# Binder variants against an IS402-like domain protein

The target is an insertion element IS402-like domain-containing protein from Burkholderiaceae.

Target sequence: MNTSASKSRPHSPPNSDLTDEQWHRIVPLLPEMKEHGPRRGRPSIDIRWVVNSVMWVLHARAPWSAMPEHYPPYQTAHRYYLRWKKSGVLADIVLTLFGSDAIMDRPVTRRSAA

Starting minibinder: MLSKGEKKREELLEKYKKWGNSIEMYIIIFDVDFNNKNPNPTDEEKEKFYEKAIKKTEKEYKEAVKRLS

Computed backbone of the complex, before any changes:
């Protein structure tokens, strides 16, 4: 009588997947989101899930081939990682997501002005 | 338990701890790359890697901060 709630747990260890807010913060950094992809038609890879897979690998400090199977193929994730690292995009992503709380501080505040 | 490279890494983390986890994650980028190319490095190889990575990370991190602010 296992838990009936069928909780299919996600395979991520400490939930490294992006929240919607984190995703929206990094979309402007991603060349793939600005120009409709590097090739002529989009090959339909979900770039958000590619970023999620990279975050998993960095957080776990794991080999690329150890990435859980619900992420994109690890060779694809590794290829985007190398491209982003070479262009500086990866550093921008990491700083945006995990950077100084003062810069990424939830600042929020957009409470609508007065 | 703390090799010279690990001590240097801890110095960088302490110096930039107000940057949250981002500096550690950025250093981990070099770990992933280094270990992928160099399985089973000696402690001395790791020390040299961390020394170089820390200097490069500090510079690149400061530049990324400027781009994003």
């Amino acid at each position: 009588m296992n838990t009936s709630a069928s909780k299919s747990r996600p395979h991520s260890p400490p939930n490294s997947d992006l929240t919607d807010e984190q995703w929206h913060r990094i979309v402007p950094l991603l060349p793939e989101m600005k120009e409709h992809g590097p090739r002529r038609g989009r090959p339909s890879i979900d770039i958000r899930w590619v970023v999620n897979s990279v975050m998993w690998v960095l957080h776990a400090r794991a080999p690329w081939s150890a990435m859980p199977e619900h992420y994109p193929p690890y060779q694809t994730a590794h290829r985007y990682y190398l491209r982003w690292k070479k262009s500086g995009v990866l550093a921008d992503i990491v700083l945006t997501l995990f950077g100084s709380d003062a810069i990424m501080d939830r600042p929020v505040t957009r409470r609508s002005a007065a | 338990m703390l090799s010279k490279g690990e001590k240097k890494r801890e110095e960088l983390l302490e110096k930039y701890k107000k940057w949250g986890n981002s500096i550690e994650m950025y250093i981990i980028i070099f770990d992933v790359d280094f270990n992928n190319k160099n399985p089973n490095p000696t402690d001395e190889e790791k020390e040299k890697f961390y020394e170089k990575a820390i200097k490069k990370t500090e510079k690149e991190y400061k530049e990324a901060v400027k781009r994003l602010s």

All structures are computed, and each gain, loss or preservation of binding is predicted rather than measured.

1. Do K18R and I29M weaken binding? No, predicted binding looks unaffected. Like the isoleucine before it, Met29 rests against the target's Leu58 and Leu90, and it adds packing and a backbone hydrogen bond with Tyr81. Arg18 finds no lasting partner. Either hydrophobic side chain seems to suit position 29, and the starting sequence remains the working design.

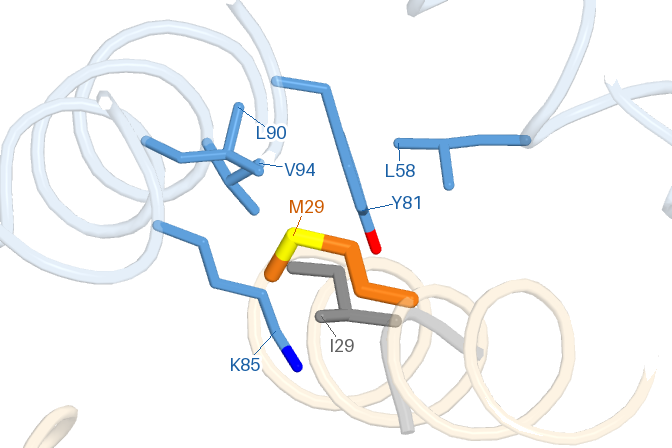
I29M, with the old side chain in gray, the new one in orange, and target Leu58, Tyr81 and Leu90 in blue. Throughout, dashed lines are the polar contacts of just the one model drawn; a bond that most other predictions lack is treated as absent in the text.

2. Is M25R with L68Y favourable or unfavourable for binding? Unfavourable, by prediction. Met25 lay against the target's Leu58, Val94 and Phe98, and Leu68 against its Asp92 and Leu95. Burying a charge in that hydrophobic patch at position 25 is plausibly costly, but the variant cannot be placed reliably, and neither replacement can be singled out.

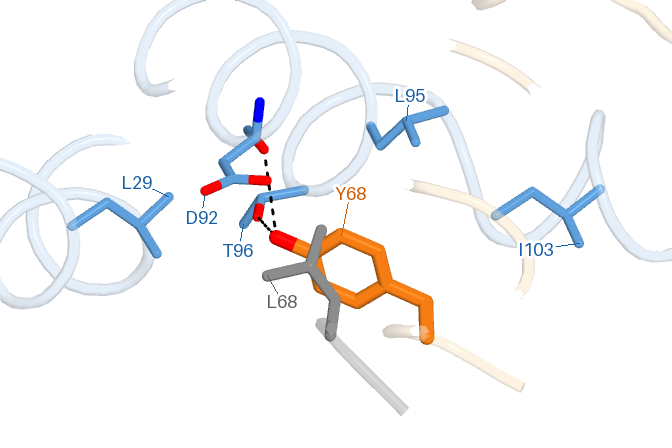
L68Y beside target Asp92, Leu95 and Ile103.

3. Weaker or stronger: the binder with N36Y and R67M? It is predicted to be weaker. Asn36 only grazed the target's His78, whereas Arg67 formed a salt bridge with its Asp92. The new binding geometry is uncertain, but uncharged methionine cannot supply that bridge, which may explain the loss.

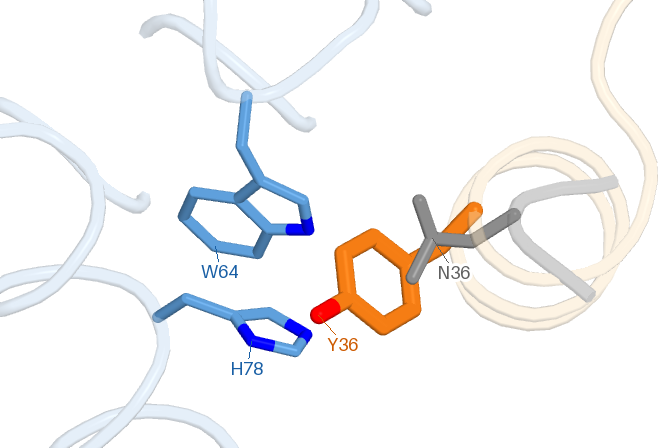
N36Y near target Trp64 and His78.

4. Do N21V and I28N weaken binding? No, they strengthen it in the model. Ile28, in helix 2, packed against the target's Leu58 and Arg61. Asn28 keeps the Arg61 contact and hydrogen-bonds to the Leu58 backbone, while loop position 21 merely brushes target Phe98 before and after. The new bond is a plausible contributor, though the edits are not separated. Both enter the working design.

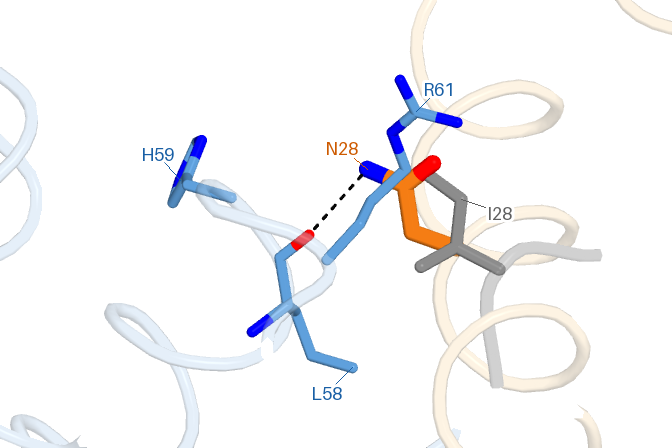
I28N beside target Leu58, His59 and Arg61.

5. Is E6D with R67A favourable or unfavourable? The prediction is unfavourable. Glu6 paired with the target's Arg61, and Arg67 with its Asp92 and the backbone of Gly88. Neither shorter side chain holds a contact, and the binder's Tyr61, Ala64 and Leu68 lose some packing along helix 3. This step alone cannot tell which salt bridge matters.

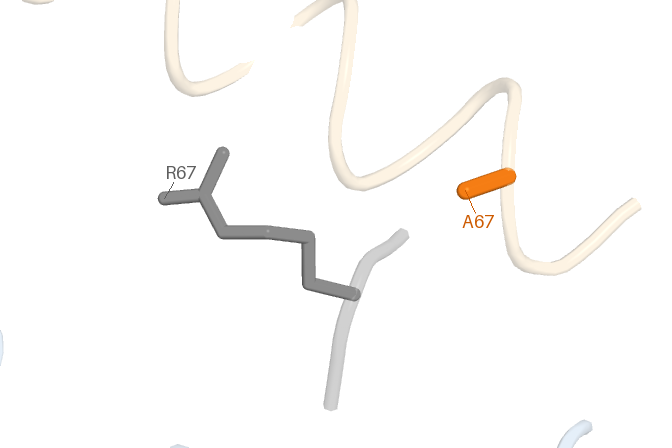
R67A, with the old binder overlaid on the new pose and no target residue close enough to draw.

6. Weaker or stronger: the binder with S22T and Y26W? Neither, as modelled. Thr22 retains serine's contact with target Phe98, reaches Leu95 and hydrogen-bonds to the backbone of Phe98 and Gly99. Trp26 still covers target Ala91 and Val94 but lacks tyrosine's hydrogen bond to Ala91, and helix 3 sheds contacts. Gains and losses may cancel, and neither replacement is kept.

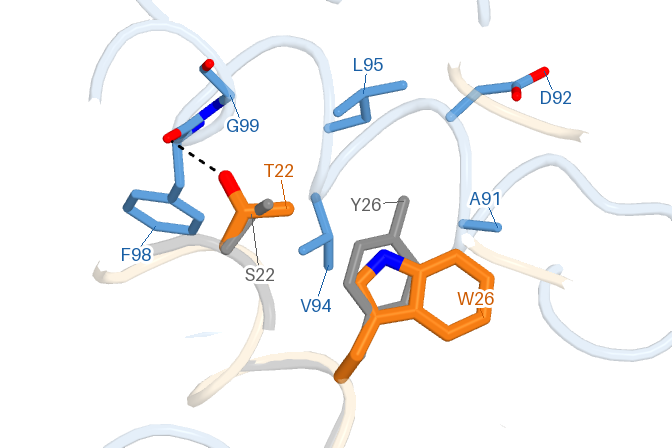
S22T and Y26W with target Ala91, Val94, Leu95, Phe98 and Gly99.

7. Do Y50W and A64I weaken binding? No, computed binding is about the same. Position 50 gives up only a marginal touch on the target's Arg61. Ala64 met target Ala91 and Leu95, while the bulkier Ile64 meets only Leu95, so extra size seems to buy nothing. The working design stands.

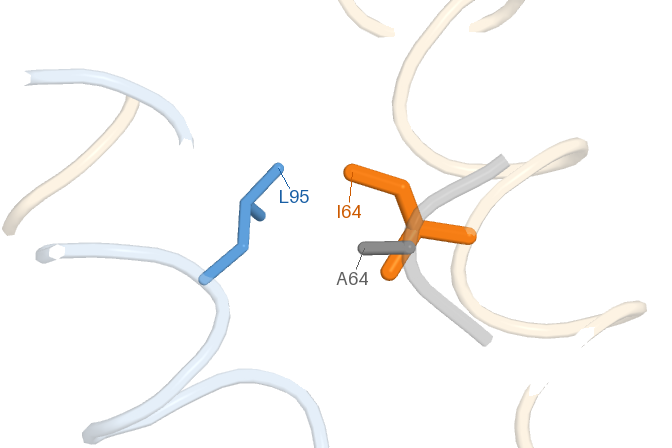
A64I near target Leu95, with the old binder overlaid on the new pose.

8. Is W19V with Y26V favourable or unfavourable? It is predicted to be unfavourable. Position 19 has no stable contact in either form. Tyr26 packed against the target's Ala91 and Val94, whereas Val26 scarcely reaches Val94. Valine may be too short here, and its branching near the backbone suits helices poorly at either position.

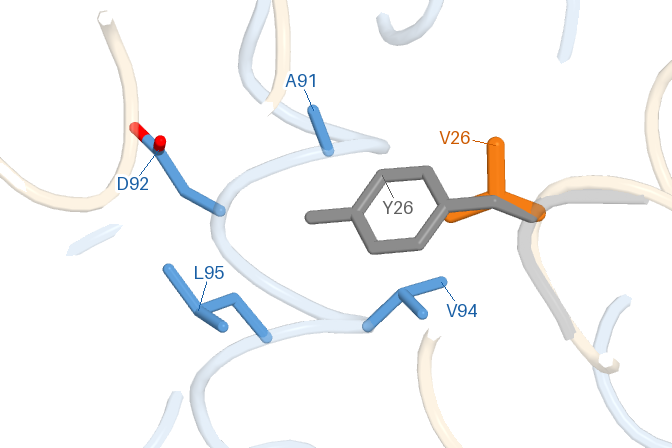
Y26V facing target Ala91, Val94 and Leu95.

9. Weaker or stronger: the binder with E6D and K18H? Neither, by prediction, so the working design is unchanged. Position 18 stays off the target, and Asp6 again loses glutamate's salt bridge to target Arg61. That bridge therefore looks dispensable, which points to R67A as the costly replacement in step 5.

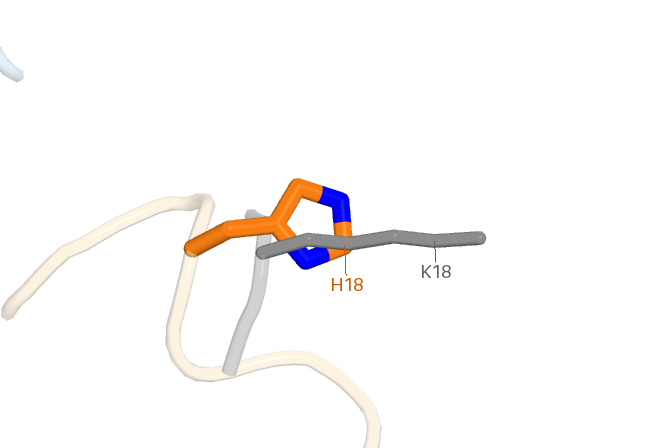
K18H, with no target residue close enough to draw.

10. Do K18Y and R67E weaken binding? Yes, in the model they do. Position 18 still makes no lasting contact. Glu67 loses arginine's bonds to the target's Asp92 and Gly88, and its negative charge would be expected to repel the aspartate. This agrees with the losses that accompanied methionine and alanine here.

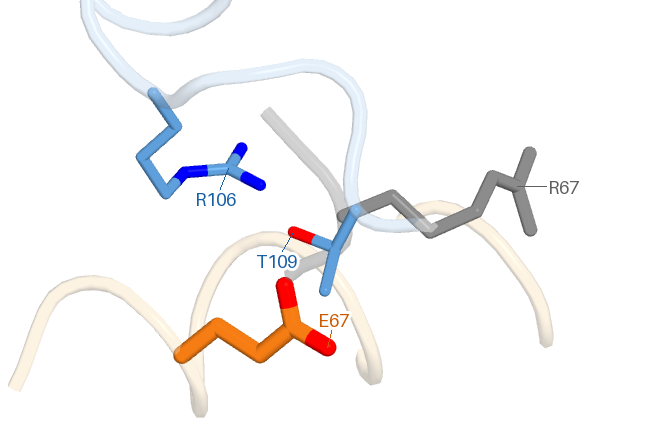
R67E with target Arg106 and Thr109, the old binder overlaid on the new pose.

11. Is V21I with Y26L favourable or unfavourable? Strongly favourable, by prediction, and both join the working design. Leu26 gives up the hydrogen bond to the target's Ala91 but preserves the packing on Ala91 and Val94 that valine could not. Ile21 only skims target Gly99, yet the neighbouring binder residue Ser22 gains a backbone-to-backbone hydrogen bond with that glycine. Better seating of the loop and helix 2 may explain the gain, through either replacement.

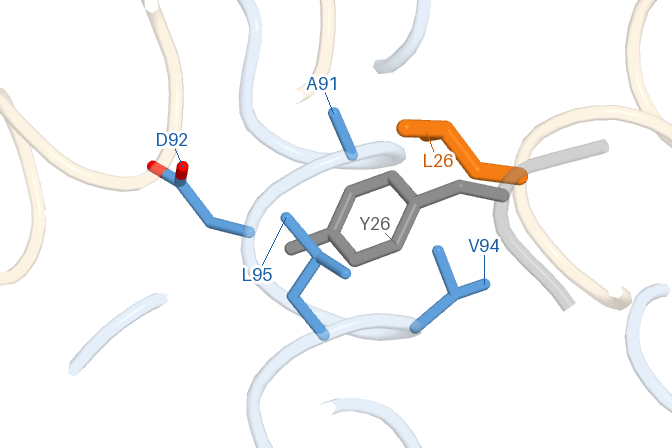
Y26L facing target Ala91, Val94 and Leu95.

12. Weaker or stronger: the binder with M25F and E60H? Much weaker, as computed. Phe25 meets the same target residues as methionine (Leu58, His59, Val94 and Phe98), and position 60 loses only a faint touch on target Ala91. However, the binder's Ser22 and Arg67 lose their hydrogen bonds to the target backbone. A rigid ring may shift the binder where flexible methionine adapts, though His60 could contribute.

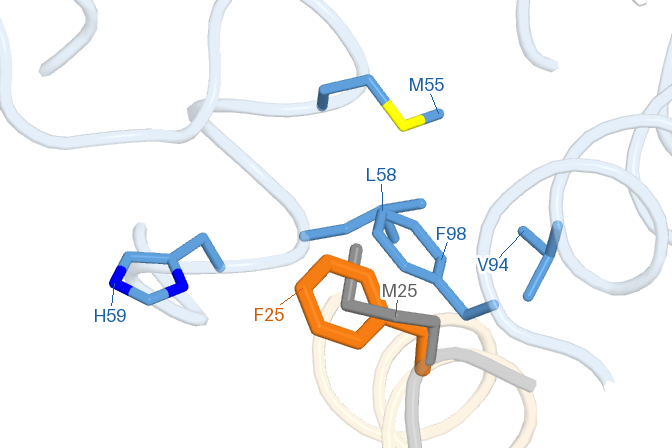
M25F among target Leu58, His59, Val94 and Phe98.

13. Do D33I and E60L weaken binding? Yes, the predicted loss is large. Asp33 hydrogen-bonded to the target's Tyr81 and formed a salt bridge with its Lys85, and an isoleucine side chain can do neither. Glu60 was peripheral, so D33I is the likelier cause, although the variant yields no trustworthy complex to inspect.

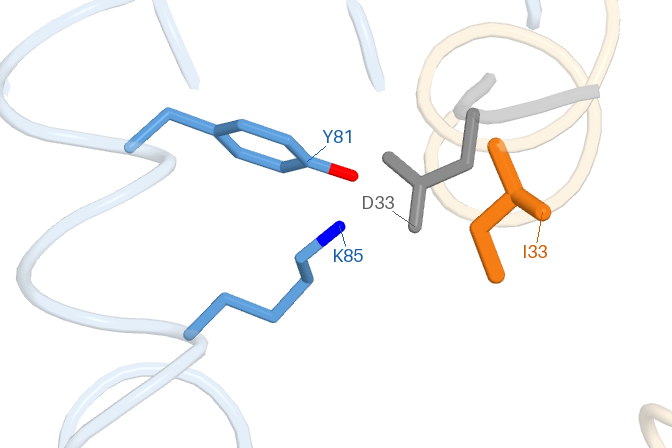
D33I beside target Tyr81 and Lys85, with the variant overlaid on the earlier design's pose.

14. Is D31L with L68Y favourable or unfavourable? Very unfavourable in the model. Leu31 still touches the target's Arg61 but forfeits aspartate's salt bridge. Tyr68 lies against target Met104, whereas leucine lay against Asp92. The lost charge pairing may be responsible, but L68Y also featured in the loss at step 2.

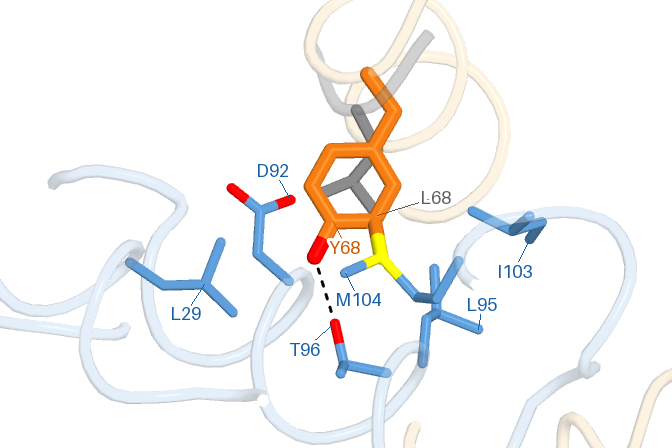
L68Y near target Asp92, Leu95 and Met104.

15. Weaker or stronger: the binder with R9K and G20Y? Predicted binding is far weaker. Lys9, like arginine, leaves a positive charge near the target's Arg61. Gly20 skirted target residues Gly99 to Asp101, while Tyr20 holds no contact, and the bond from binder Ser22 to Gly99 disappears. The loop may depend on glycine's small size or backbone freedom.

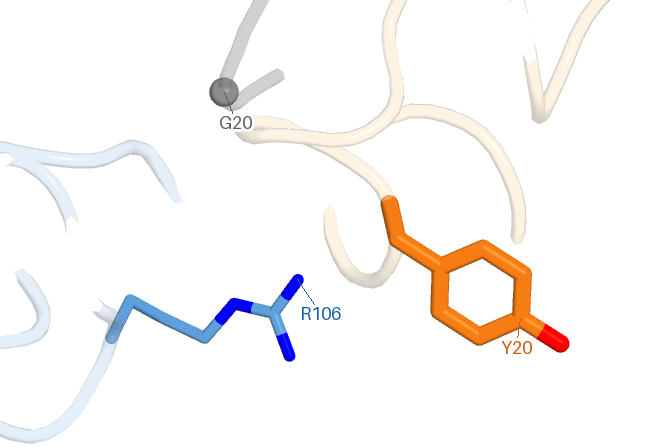
G20Y with target Arg106, the old binder overlaid on the new pose.

16. Do W19K and N35V weaken binding? No, they greatly strengthen it by prediction, and both enter the working design. Asn35 hardly reached the target's Arg61, but Val35 settles against its Pro63, a good nonpolar match. The binder's Asn36 now also meets Pro63 and hydrogen-bonds to the backbone of target Trp64. This extension of the interface may explain the gain. Position 19 has no stable contact before or after, though it could act indirectly.

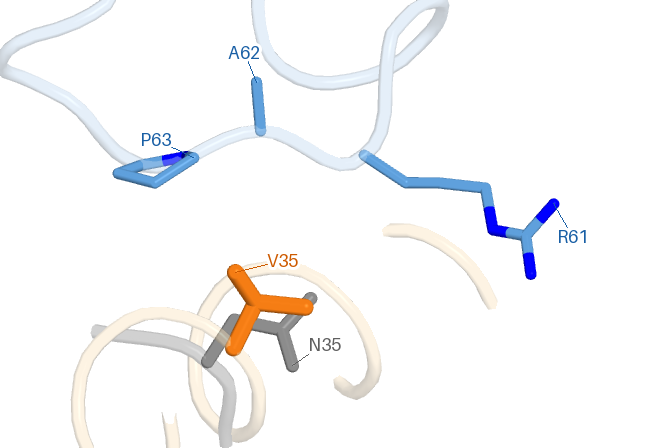
N35V beside target Arg61, Ala62 and Pro63.

17. Is I29N with V32N favourable or unfavourable? The prediction is strongly unfavourable. Ile29 and Val32 both packed against the target's Leu58, and neither asparagine does. Asn32 gains hydrogen bonds to target Ala62 and Trp64 but loses Val57 and Arg61, while binder Asn36 loses its recent contacts. Polar bonds apparently cannot repay the lost hydrophobic packing.

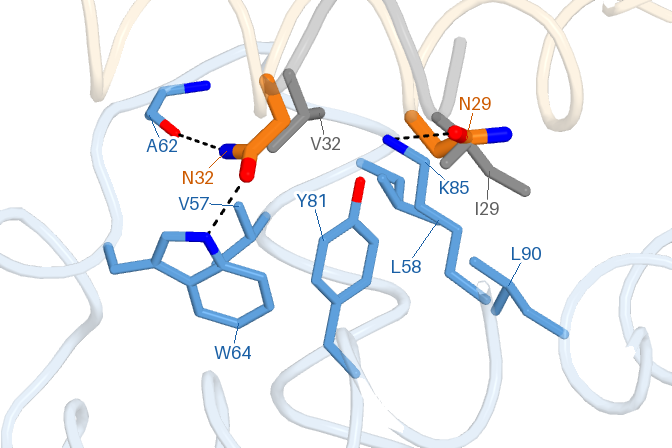
I29N and V32N with target Val57, Leu58, Trp64 and Tyr81.

18. Weaker or stronger: the binder with G20H and N28W? Much weaker, as modelled. Trp28 lies against the target's His59 and Arg61 but lacks asparagine's hydrogen bond to the Leu58 backbone. His20 only grazes target Ala102 and again removes the loop glycine. Either could be costly, consistent with steps 4 and 15.

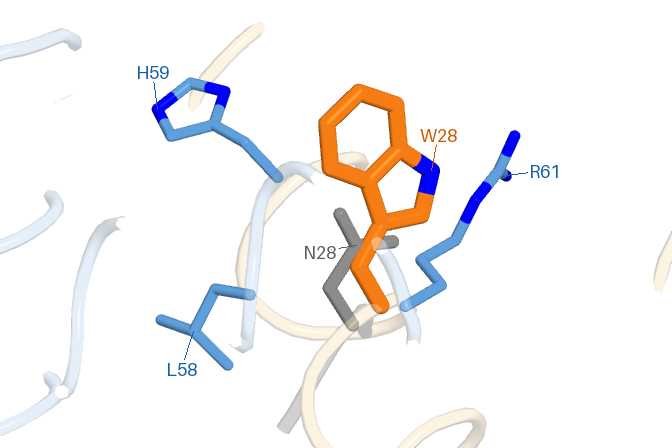
N28W beside target Leu58, His59 and Arg61.

19. Do I29N and R67K weaken binding? Yes, predicted binding falls sharply, and the variant has no dependable placement. Ile29 packed against the target's Leu58, Tyr81, Lys85 and Leu90, a site that asparagine probably suits poorly. Lys67 retains the charge but may not reproduce arginine's bonds to target Asp92 and Gly88. The two effects cannot be separated.

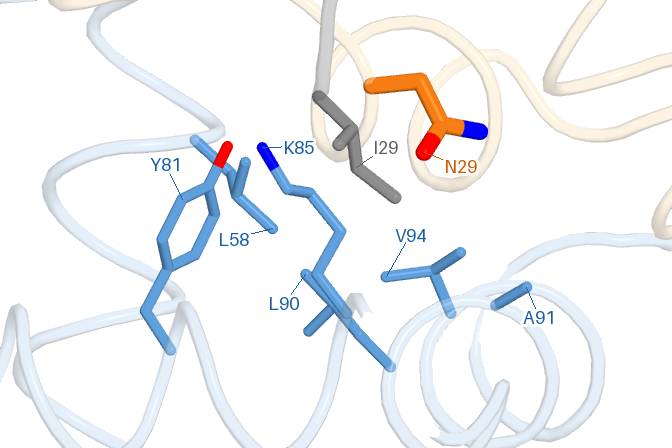
I29N near target Leu58, Tyr81, Lys85 and Leu90, with the variant overlaid on the earlier design's pose.

The best design is that of step 16. It carries W19K, N21I, Y26L, I28N and N35V, and is predicted to bind far better than the start, with a confidently modelled interface.

Final sequence: MLSKGEKKREELLEKYKKKGISIEMLINIFDVDFVNKNPNPTDEEKEKFYEKAIKKTEKEYKEAVKRLS

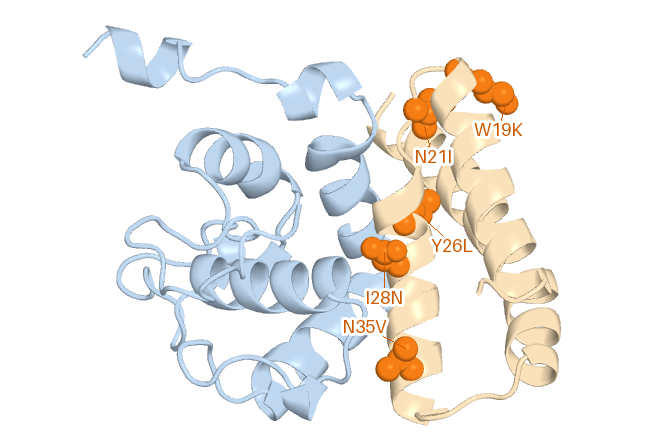
The final complex, with the target pale blue, the binder pale orange and side chains that differ from the start as orange spheres.

Because replacements came in pairs, the preferences at single positions are inferences. The predictions favour a hydrophobic face on binder helix 2: flexible Met25 against target Leu58, Val94 and Phe98, Leu26 against Ala91 and Val94, Ile29 and Val32 around Leu58, and Val35 on Pro63. Around that face they favour matched polar groups, with binder Asn28 bonding to the target's Leu58 backbone, Asp31 to its Arg61, Asp33 to its Tyr81 and Lys85, and Asn36 to its Trp64 backbone. In helix 3 they favour Arg67 and Leu68 beside target Asp92, and in the binder's loop Gly20, with Ser22 bonding through its backbone to target Gly99.

They argue against charge or a rigid ring at binder position 25, a short side chain at 26, polar residues at 29 and 32, bulk at 20, 28 or 68, and giving up the salt bridges at 31, 33 and 67.